# How do mutations change an antibody's predicted binding to a DUF7225 protein?

Target, a bacterial DUF7225 domain-containing protein: MRVLDEIEEFTKSMPLNYEFSTSWFKNTLSKQYSRSTGSYIPSDYCYNRKNKGINYDKQPHYFLYLGRNRYRYVGKDYVYNGEVEENPRKSLGIL

Starting antibody Fv: VH: QVQLQESGPGLVKPSETLSLTCTVSGFSVIGYNLHWVRQAPGKGLEWLGVIDDEGDPDYNTPFTSRLTISVDTSKNQFSLKLSSVTAADTAVYYCARQDISSDIHWGQGTLVTVSS VL: EIVLTQSPDFQSVTPKEKVTITCRASQSGRLRVHWYQQKPDQSPKLLIKHVSELASGIPSRFSGSGSGTDFTLTINSLEAEDAATYYCQQERKPIDTFGQGTKLEIK

This is the structural model for those sequences.
């Protein structure tokens, strides 16, 4: 199962508006799917942020970035018309 | 019940290194953003830097060459080192922990005087 | 770097009046603006997070608003205990900044 499929499955269990940290996300998914924590980068799946080296238009979007390693789950059907903040950190590029 | 307590010397000589430790009780430092902020006497708040939940620091521009923020998870502490201090570094120094909901908990503050 | 300029620097006000403090950013963008209260000889205290969200345990007489470069803290019915210095802060990685502060005194 690809990382994208794991994220999609995991987000189905998340309550709407649940807030979480980067480390919580990485540790929780790593334990559930038995993959390294480095595989799970929440800013790869944000409406309002993208990592360098990621094609924003091809990624699924689930989260809002709330500042410094903090995120909110808003779902796949969220309407977002704001700016997309670029993170200078490169994503691991996991497919 | 989250408590933060700054500790370290209150007097530092010019050109030396200012070293402070923040001890956190009630909650872990793991998984949170950990800030240092200072306030010169009679002046406003000045953000010094942060170390994030993954151990990556960001420092305010004037301090990038002099400031180190580090975390010791085994002691539930985080620290500030500011090298080559002058009288302009005299201030009350605050540590702060930013939780997941973006609420922030401040230490009591400690005055550090830089004087010969 | 984003500079935050508060207005006014100082204000003397009567209890039960409405007070408005403004914060202007030198750059526009998605600024994550917070407001703090600091009483003499005390640590700062978070009042408002993310422009308009009330922090835990803060009375509802405090509110925040704004967008773009212009942000506002409002105290709807001032109480004597609200005498303090107020700071806005922006949080946009990598550098956070504070405004210069607004000192509020009670007549």
């Amino acid at each position: 199962m690809r990382v994208l499929d794991e994220i999609e499955e995991f987000t189905k269990s998340m309550p709407l508006n649940y807030e979480f940290s980067t480390s919580w996300f990485k540790n929780t998914l790593s334990k559930q799917y038995s993959r390294s924590t480095g595989s799970y980068i929440p800013s790869d799946y944000c409406y309002n942020r993208k990592n360098k080296g990621i094609n924003y238009d091809k990624q699924p979007h689930y989260f809002l970035y709330l500042g410094r390693n903090r995120y909110r789950y808003v779902g796949k059907d969220y309407v977002y018309n704001g700016e997309v903040e670029e993170n200078p950190r490169k994503s691991l590029g996991i497919l | 019940q989250v408590q933060l307590q700054e500790s370290g010397p209150g007097l530092v000589k010019p050109s030396e290194t200012l070293s402070l430790t923040c001890t956190v009780s009630g909650f872990s430092v793991i998984g949170y953003n950990l800030h240092w902020v200072r306030q010169a006497p009679g002046k406003g708040l000045e953000w010094l830097g942060v170390i994030d939940d993954e151990g990556d620091p960001d420092y305010n521009t004037p301090f990038t060459s002099r400031l180190t923020i580090s975390v010791d998870t085994s002691k539930n502490q985080f620290s500030l080192k500011l090298s080559s201090v002058t009288a302009a570094d005299t201030a009350v120094y605050y540590c702060a922990r930013q939780d997941i909901s973006s609420d922030i908990h401040w230490g009591q503050g400690t005055l550090v005087t830089v004087s010969s | 770097e984003i500079v935050l300029t508060q207005s006014p620097d100082f204000q003397s006000v009567t209890p039960k009046e409405k007070v408005t403090i403004t914060c202007r950013a030198s750059q526009s963008g998605r600024l994550r603006v917070h407001w703090y209260q600091q009483k003499p000889d005390q640590s700062p205290k978070l009042l408002i997070k993310h422009v308009s969200e009330l922090a835990s345990g803060i009375p509802s007489r405090f509110s925040g608003s704004g967008s773009g470069t212009d942000f506002t803290l409002t105290i709807n019915s001032l109480e004597a205990e609200d005498a303090a210095t107020y700071y806005c802060q922006q949080e946009r990685k990598p550098i956070d900044t504070f405004g210069q502060g607004t000192k509020l005194e009670i007549k």

The site includes the target's loop residues Arg68 and Asn69, the flanking strands with Leu66, Arg70 and Arg72, a strand-to-helix stretch from Glu19 to Ser23, and loops carrying Arg49, Glu83, Glu85 and Arg89.

Antibody residues are marked HC (heavy chain) or LC (light chain) and numbered sequentially along each chain; unmarked residues are the target's. All structures and binding effects are computed, not measured. Each trial is compared with the parent sequence, the best design so far.

## Trial 1

Q: If HC D58G were made, would binding suffer?

A: Yes, predicted binding suffers greatly. HC Asp58 in CDR-H2 forms a salt bridge with Arg68, and with glycine there the antibody cannot be placed reliably. Losing that charge pair is the likely cause.

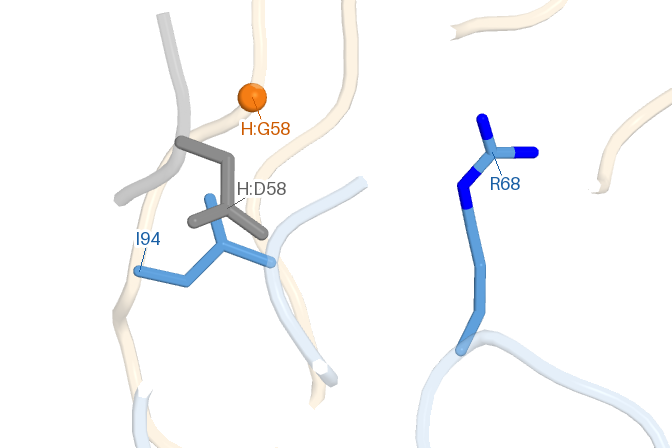
HC D58G near Arg68 and Ile94, with the old side chain gray, the new one orange and target residues blue. These views use one predicted model apiece and draw its polar contacts as dashes; the text follows the consensus of the predictions, so the two can differ.

## Trial 2

Q: Does LC K93D help, hurt or make no difference?

A: It helps predicted binding and enters the parent sequence. LC Lys93 in CDR-L3 holds a positive charge close to Arg68, whereas aspartate forms salt bridges with Arg49 and Arg89. Repulsion apparently gives way to attraction.

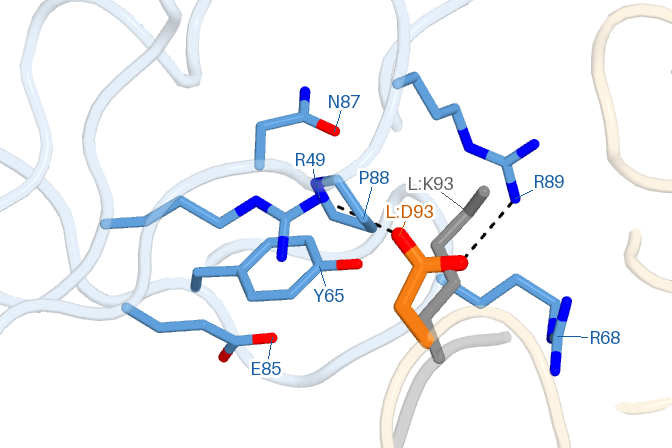
LC K93D with Arg49, Arg68 and Arg89.

## Trial 3

Q: Is HC S102G with LC E91R a gain-of-affinity change?

A: No, predicted affinity falls sharply. HC Ser102 in CDR-H3 hydrogen-bonds to Arg70, and LC Glu91 in CDR-L3 pairs with its charge. The variant has no dependable bound structure. Removing a hydroxyl and setting arginine against arginine could each contribute.

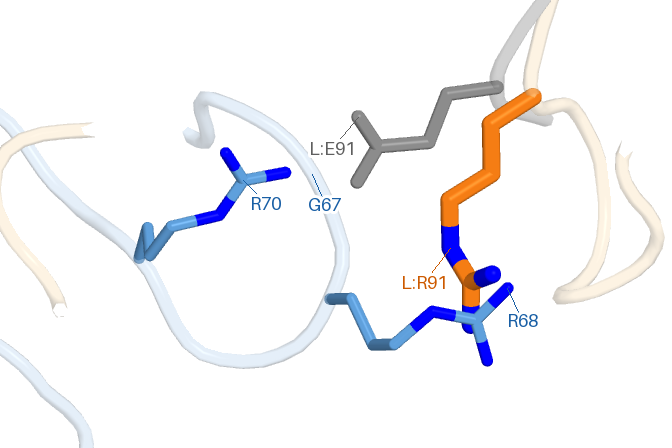
LC E91R overlaid on the parent's pose, with Gly67, Arg68 and Arg70.

## Trial 4

Q: Would ordering HC H35Q give me a better binder?

A: No, an equivalent one is predicted, so the parent sequence stays. HC His35 in CDR-H1 only grazes Arg68, and glutamine makes no lasting contact. Contacts shift elsewhere, but this position seems to contribute little directly.

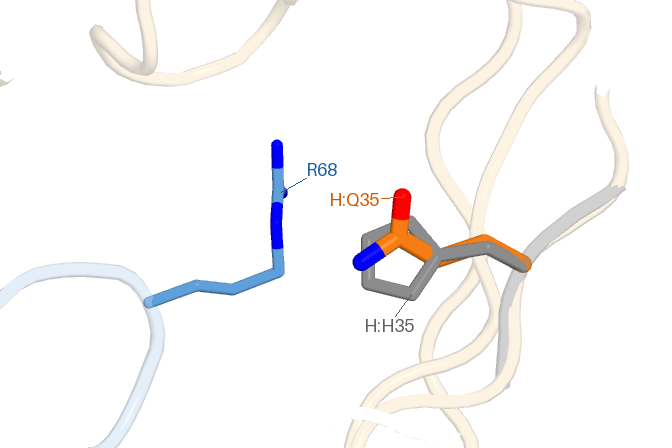
HC H35Q with Arg68.

## Trial 5

Q: If HC Q98E and LC R32H were made, would binding suffer?

A: Yes, predicted binding suffers badly. HC Gln98 in CDR-H3 rests against Arg70. LC Arg32 in CDR-L1 lies along Tyr65, Leu66 and Gly67, hydrogen-bonds to the Tyr65 backbone and pairs with Glu85. The shorter histidine may not span that surface, but no convincing complex emerges, and this trial cannot separate the mutations.

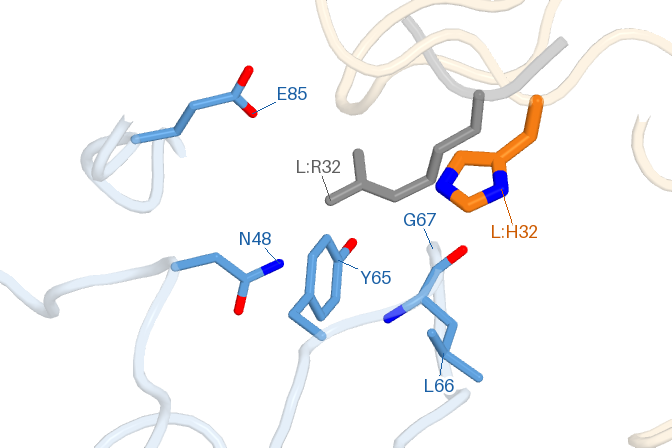
LC R32H with Tyr65, Leu66, Gly67 and Glu85.

## Trial 6

Q: How does LC R30S with LC P94G rate: helpful, harmful or neutral?

A: Neutral in the prediction, and neither is kept. LC Arg30 in CDR-L1 hydrogen-bonds to Tyr80 and covers Glu83 through Glu85, which serine hardly reaches here. In CDR-L3, LC Gly94 keeps proline's hydrogen bond to Arg68, presumably because it uses the backbone. LC Asp93 loses its bridge to Arg49.

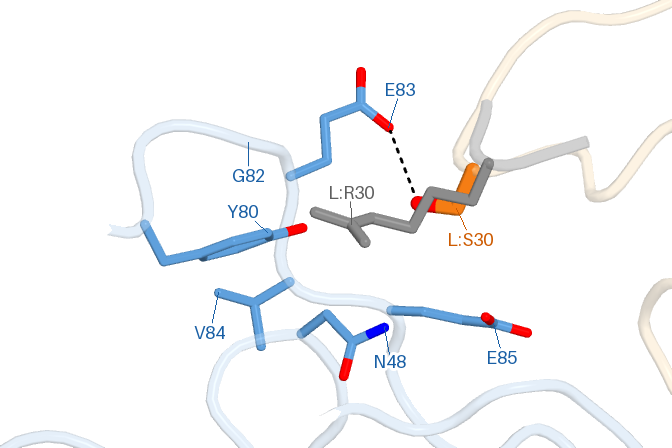
LC R30S with Tyr80, Glu83, Val84 and Glu85.

## Trial 7

Q: Do HC N33Q and HC D53N together raise affinity?

A: No, modelled affinity drops steeply, with no reliable placement. HC Asn33 in CDR-H1 hydrogen-bonds to the Arg68 backbone, and HC Asp53 in CDR-H2 to Ser23 and Asn69. Both mutations look conservative, but a longer side chain or a donor replacing an acceptor could upset these bonds.

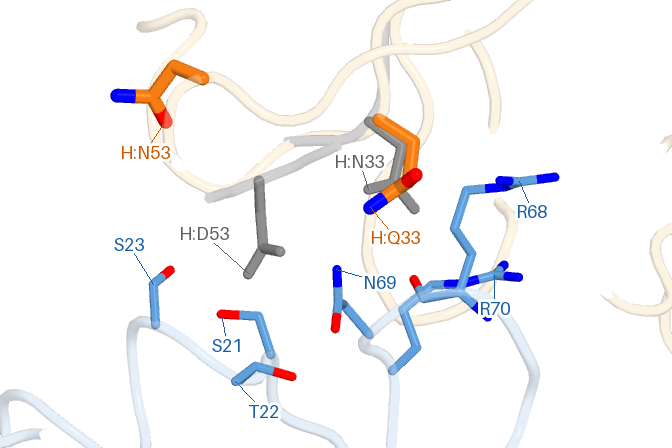
HC D53N and HC N33Q overlaid on the parent's pose, with Ser23, Arg68 and Asn69.

## Trial 8

Q: Would HC S102Q give me a better binder than I have now?

A: No, a worse one is expected. HC Ser102 hydrogen-bonds to Arg70, while glutamine only brushes it, suggesting that the short hydroxyl fits the gap better. A salt bridge from HC Glu54 to Lys26 also disappears.

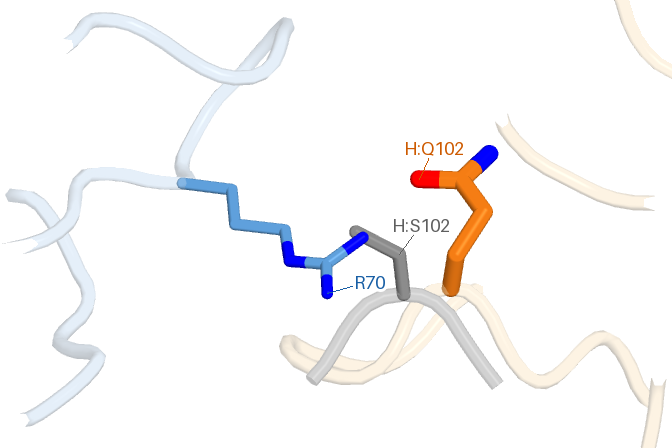
HC S102Q with Arg70.

## Trial 9

Q: If LC G29S and LC R30S were made, would binding suffer?

A: No, predicted binding improves, and both join the parent sequence. LC residue 29 skims Glu83 before and after. LC Ser30 gives up arginine's hydrogen bond to Tyr80 for one to Glu83 and stays against Glu85. A small hydroxyl may suit this acidic loop, but LC R30S also appeared in a neutral pair, so the accompanying mutation probably matters.

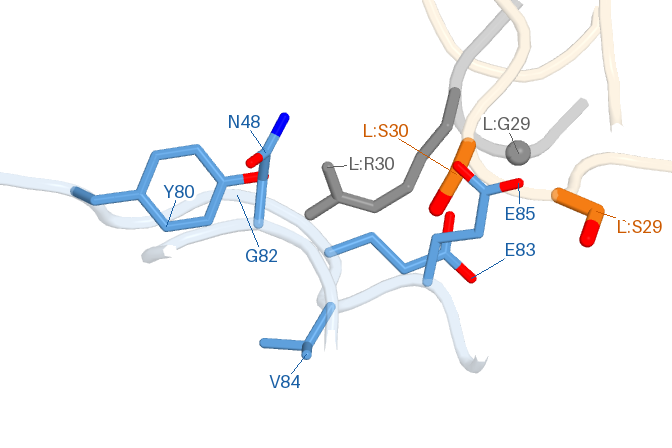
LC R30S and LC G29S with Tyr80, Glu83 and Glu85.

## Trial 10

Q: Is HC Q98E alone helpful, harmful or neutral?

A: Harmful to predicted binding. Glutamate forms a salt bridge with Arg70 where glutamine simply leaned on it, and HC Ile100 shifts from Glu19 to Ser21. One possible reason is that stripping water from another acid costs more than it returns, since Arg70 already has LC Glu91 as a partner.

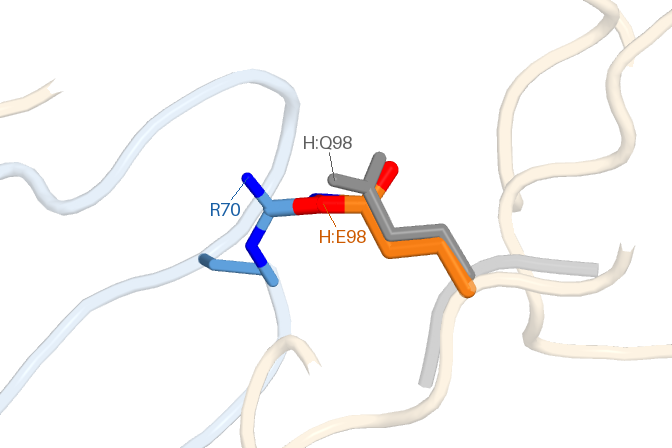
HC Q98E with Arg70.

## Trial 11

Q: Is HC G31Y plus HC Q98E a gain-of-affinity combination?

A: No, computed affinity declines. HC Gly31 in CDR-H1 lightly touches Ser21 and Ser23, yet the larger tyrosine finds no stable contact. HC Glu98 now meets Arg70 through a backbone hydrogen bond, and LC Asp93 loses contact with Tyr65 and Pro88. The tyrosine evidently does not rescue the glutamate.

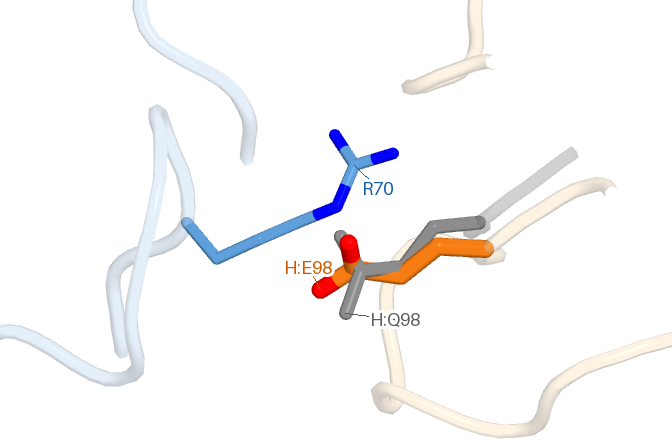
HC Q98E beside Arg70.

## Trial 12

Q: Would ordering LC R32N give me a better binder?

A: Yes, a better one is predicted, and it becomes the parent sequence. LC Arg32 pairs with Glu85 and lies along Tyr65 through Gly67, but also sits near the positive Arg49. Asparagine gives up that packing and holds Glu85 by a hydrogen bond, while HC Gln98 gains one to Arg70. Relief of repulsion plausibly outweighs the lost contacts.

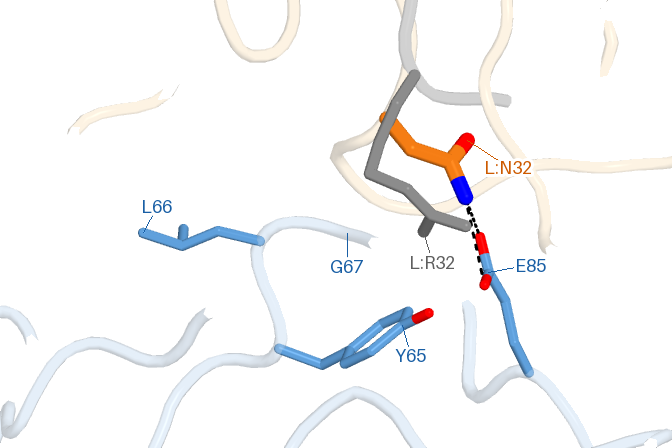
LC R32N with Tyr65, Leu66, Gly67 and Glu85.

## Trial 13

Q: If HC S102D and LC P94Q were made, would binding suffer?

A: Yes, a large loss is predicted, without a trustworthy complex. HC Ser102 hydrogen-bonds to Arg70, while LC Pro94 bonds to Arg68 through its backbone and touches Pro88. Aspartate may fit poorly beside Arg70 despite its charge, or glutamine may reshape CDR-L3.

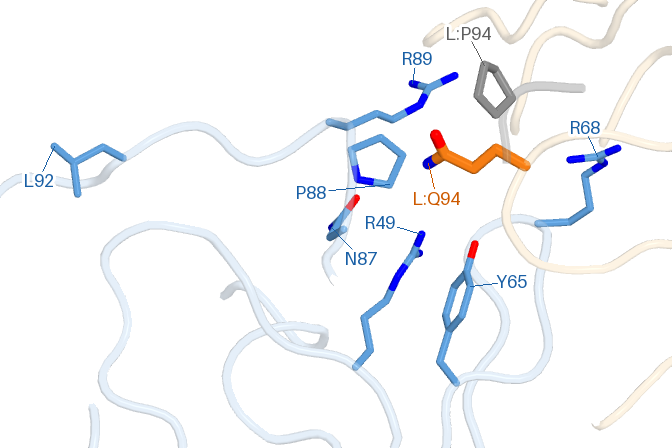
LC P94Q with Arg68, Pro88 and Arg89.

## Trial 14

Q: Do HC E54H and LC N32K together help, hurt or change nothing?

A: They hurt predicted binding severely, leaving the antibody's position uncertain. HC Glu54 in CDR-H2 has only glancing contact with Thr22, Ser23 and Asn69, and LC Asn32 hydrogen-bonds to Glu85. The pair removes an acid and adds a base, which probably suits this arginine-rich site poorly.

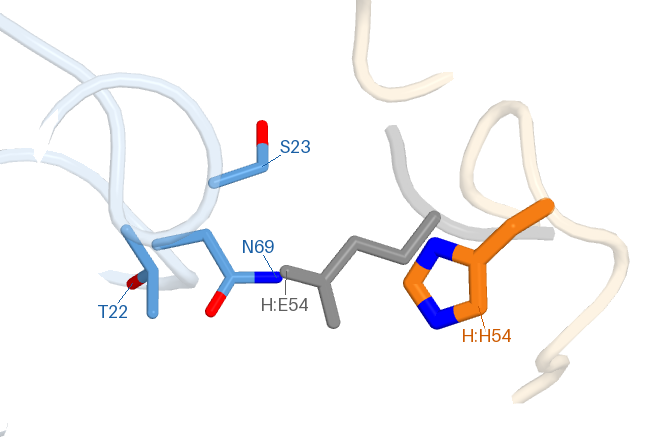
HC E54H overlaid on the parent's pose, with Thr22, Ser23 and Asn69.

## Trial 15

Q: Is LC A55V a gain-of-affinity mutation?

A: No, predicted affinity is about the same, and alanine stays. Neither side chain at this CDR-L2 position holds a contact with the target, so the extra bulk likely has nothing to act on.

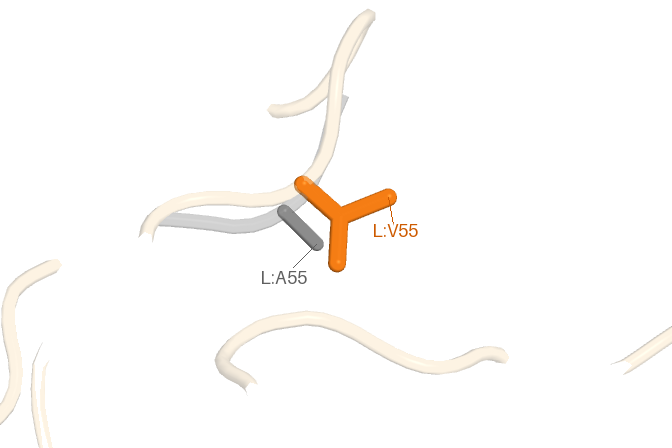
LC A55V, with no target residue close enough to draw.

## Trial 16

Q: Would ordering HC I30S with LC I95L give me a better binder?

A: Yes, a better one is expected, and both are carried forward. HC residue 30 in CDR-H1 makes no persistent contact in either form, and LC residue 95 in CDR-L3 just grazes Arg68 in both. LC Asp93 gains packing against Pro88 but loses a bridge to Arg68, and LC Asn32 loses its bond to Glu85. These contacts do not explain the gain.

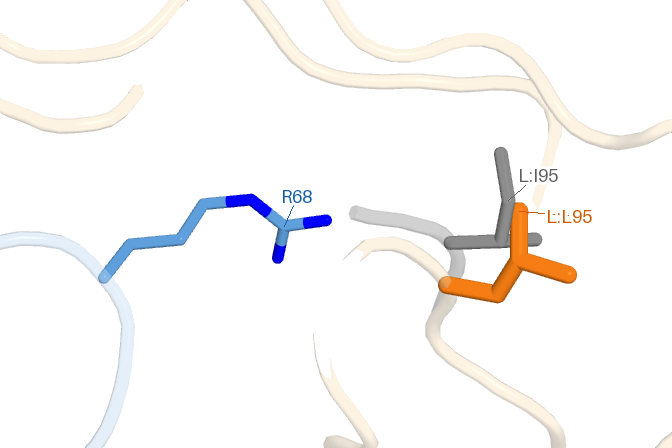
LC I95L with Arg68.

## Trial 17

Q: If HC D99W and LC D93Q were made, would binding suffer?

A: Yes, predicted binding suffers greatly. HC residue 99 in CDR-H3 scarcely meets Arg70 either way. LC Gln93 rests on Arg68, without aspartate's salt bridges to Arg49 and Arg89. Their loss is a plausible cause, though the bulky tryptophan may also disturb its loop.

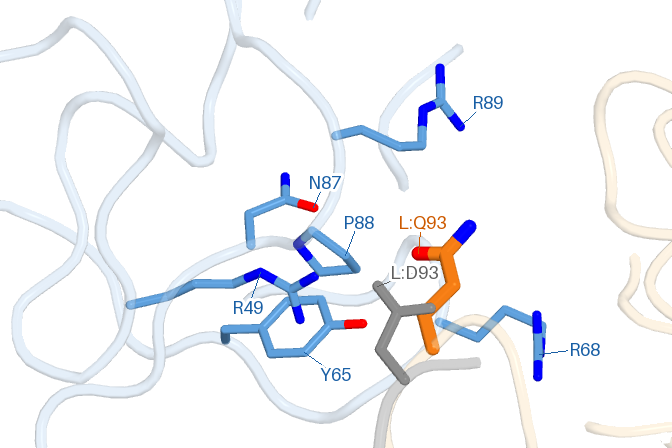
LC D93Q with Arg49, Arg68, Pro88 and Arg89.

## What does this target want from a binder?

The best design comes from trial 16 and is predicted to bind far better than the start. It carries HC I30S and LC G29S, R30S, R32N, K93D and I95L.

Its sequence: VH: QVQLQESGPGLVKPSETLSLTCTVSGFSVSGYNLHWVRQAPGKGLEWLGVIDDEGDPDYNTPFTSRLTISVDTSKNQFSLKLSSVTAADTAVYYCARQDISSDIHWGQGTLVTVSS VL: EIVLTQSPDFQSVTPKEKVTITCRASQSSSLNVHWYQQKPDQSPKLLIKHVSELASGIPSRFSGSGSGTDFTLTINSLEAEDAATYYCQQERDPLDTFGQGTKLEIK

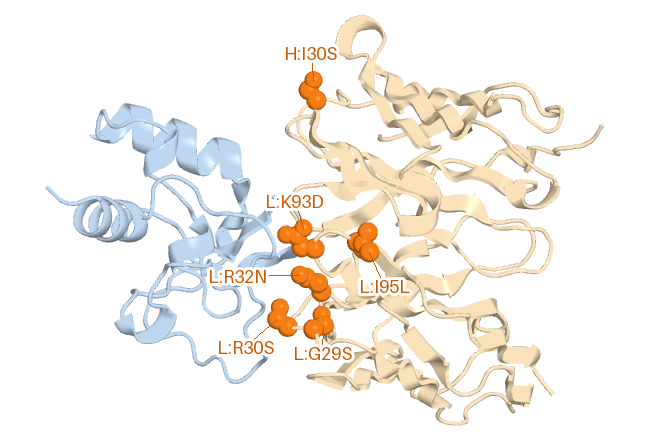
The whole final complex, with the target pale blue, the antibody pale orange and side chains that differ from the start as orange spheres.

The predictions favor well-placed acids facing the target's arginines: HC Asp58 and LC Asp96 at Arg68, LC Asp93 at Arg49 and Arg89, LC Glu91 at Arg70, and LC Glu53 at Arg72. Around Arg70 they otherwise prefer neutral hydrogen-bonding partners, HC Gln98 and HC Ser102, so an extra salt bridge is not automatically a gain.

They also favor keeping HC Asn33 against the Arg68 backbone and HC Asp53 against Asn69. HC Asp52 bonds to Asn69 too, and HC Ile100 supplies nonpolar packing against Phe20 and Ser21, though neither is varied here. In CDR-L1, the preferred design has small, neutral polar side chains near Glu83 and Glu85.

The predictions argue against positive charge at LC positions 32 and 93, removing HC Asp58, glutamate at HC position 98, and lengthening HC Ser102. Arginine at LC position 91 and the conservative swaps at HC positions 33 and 53 also look risky, although that evidence comes only from paired mutations.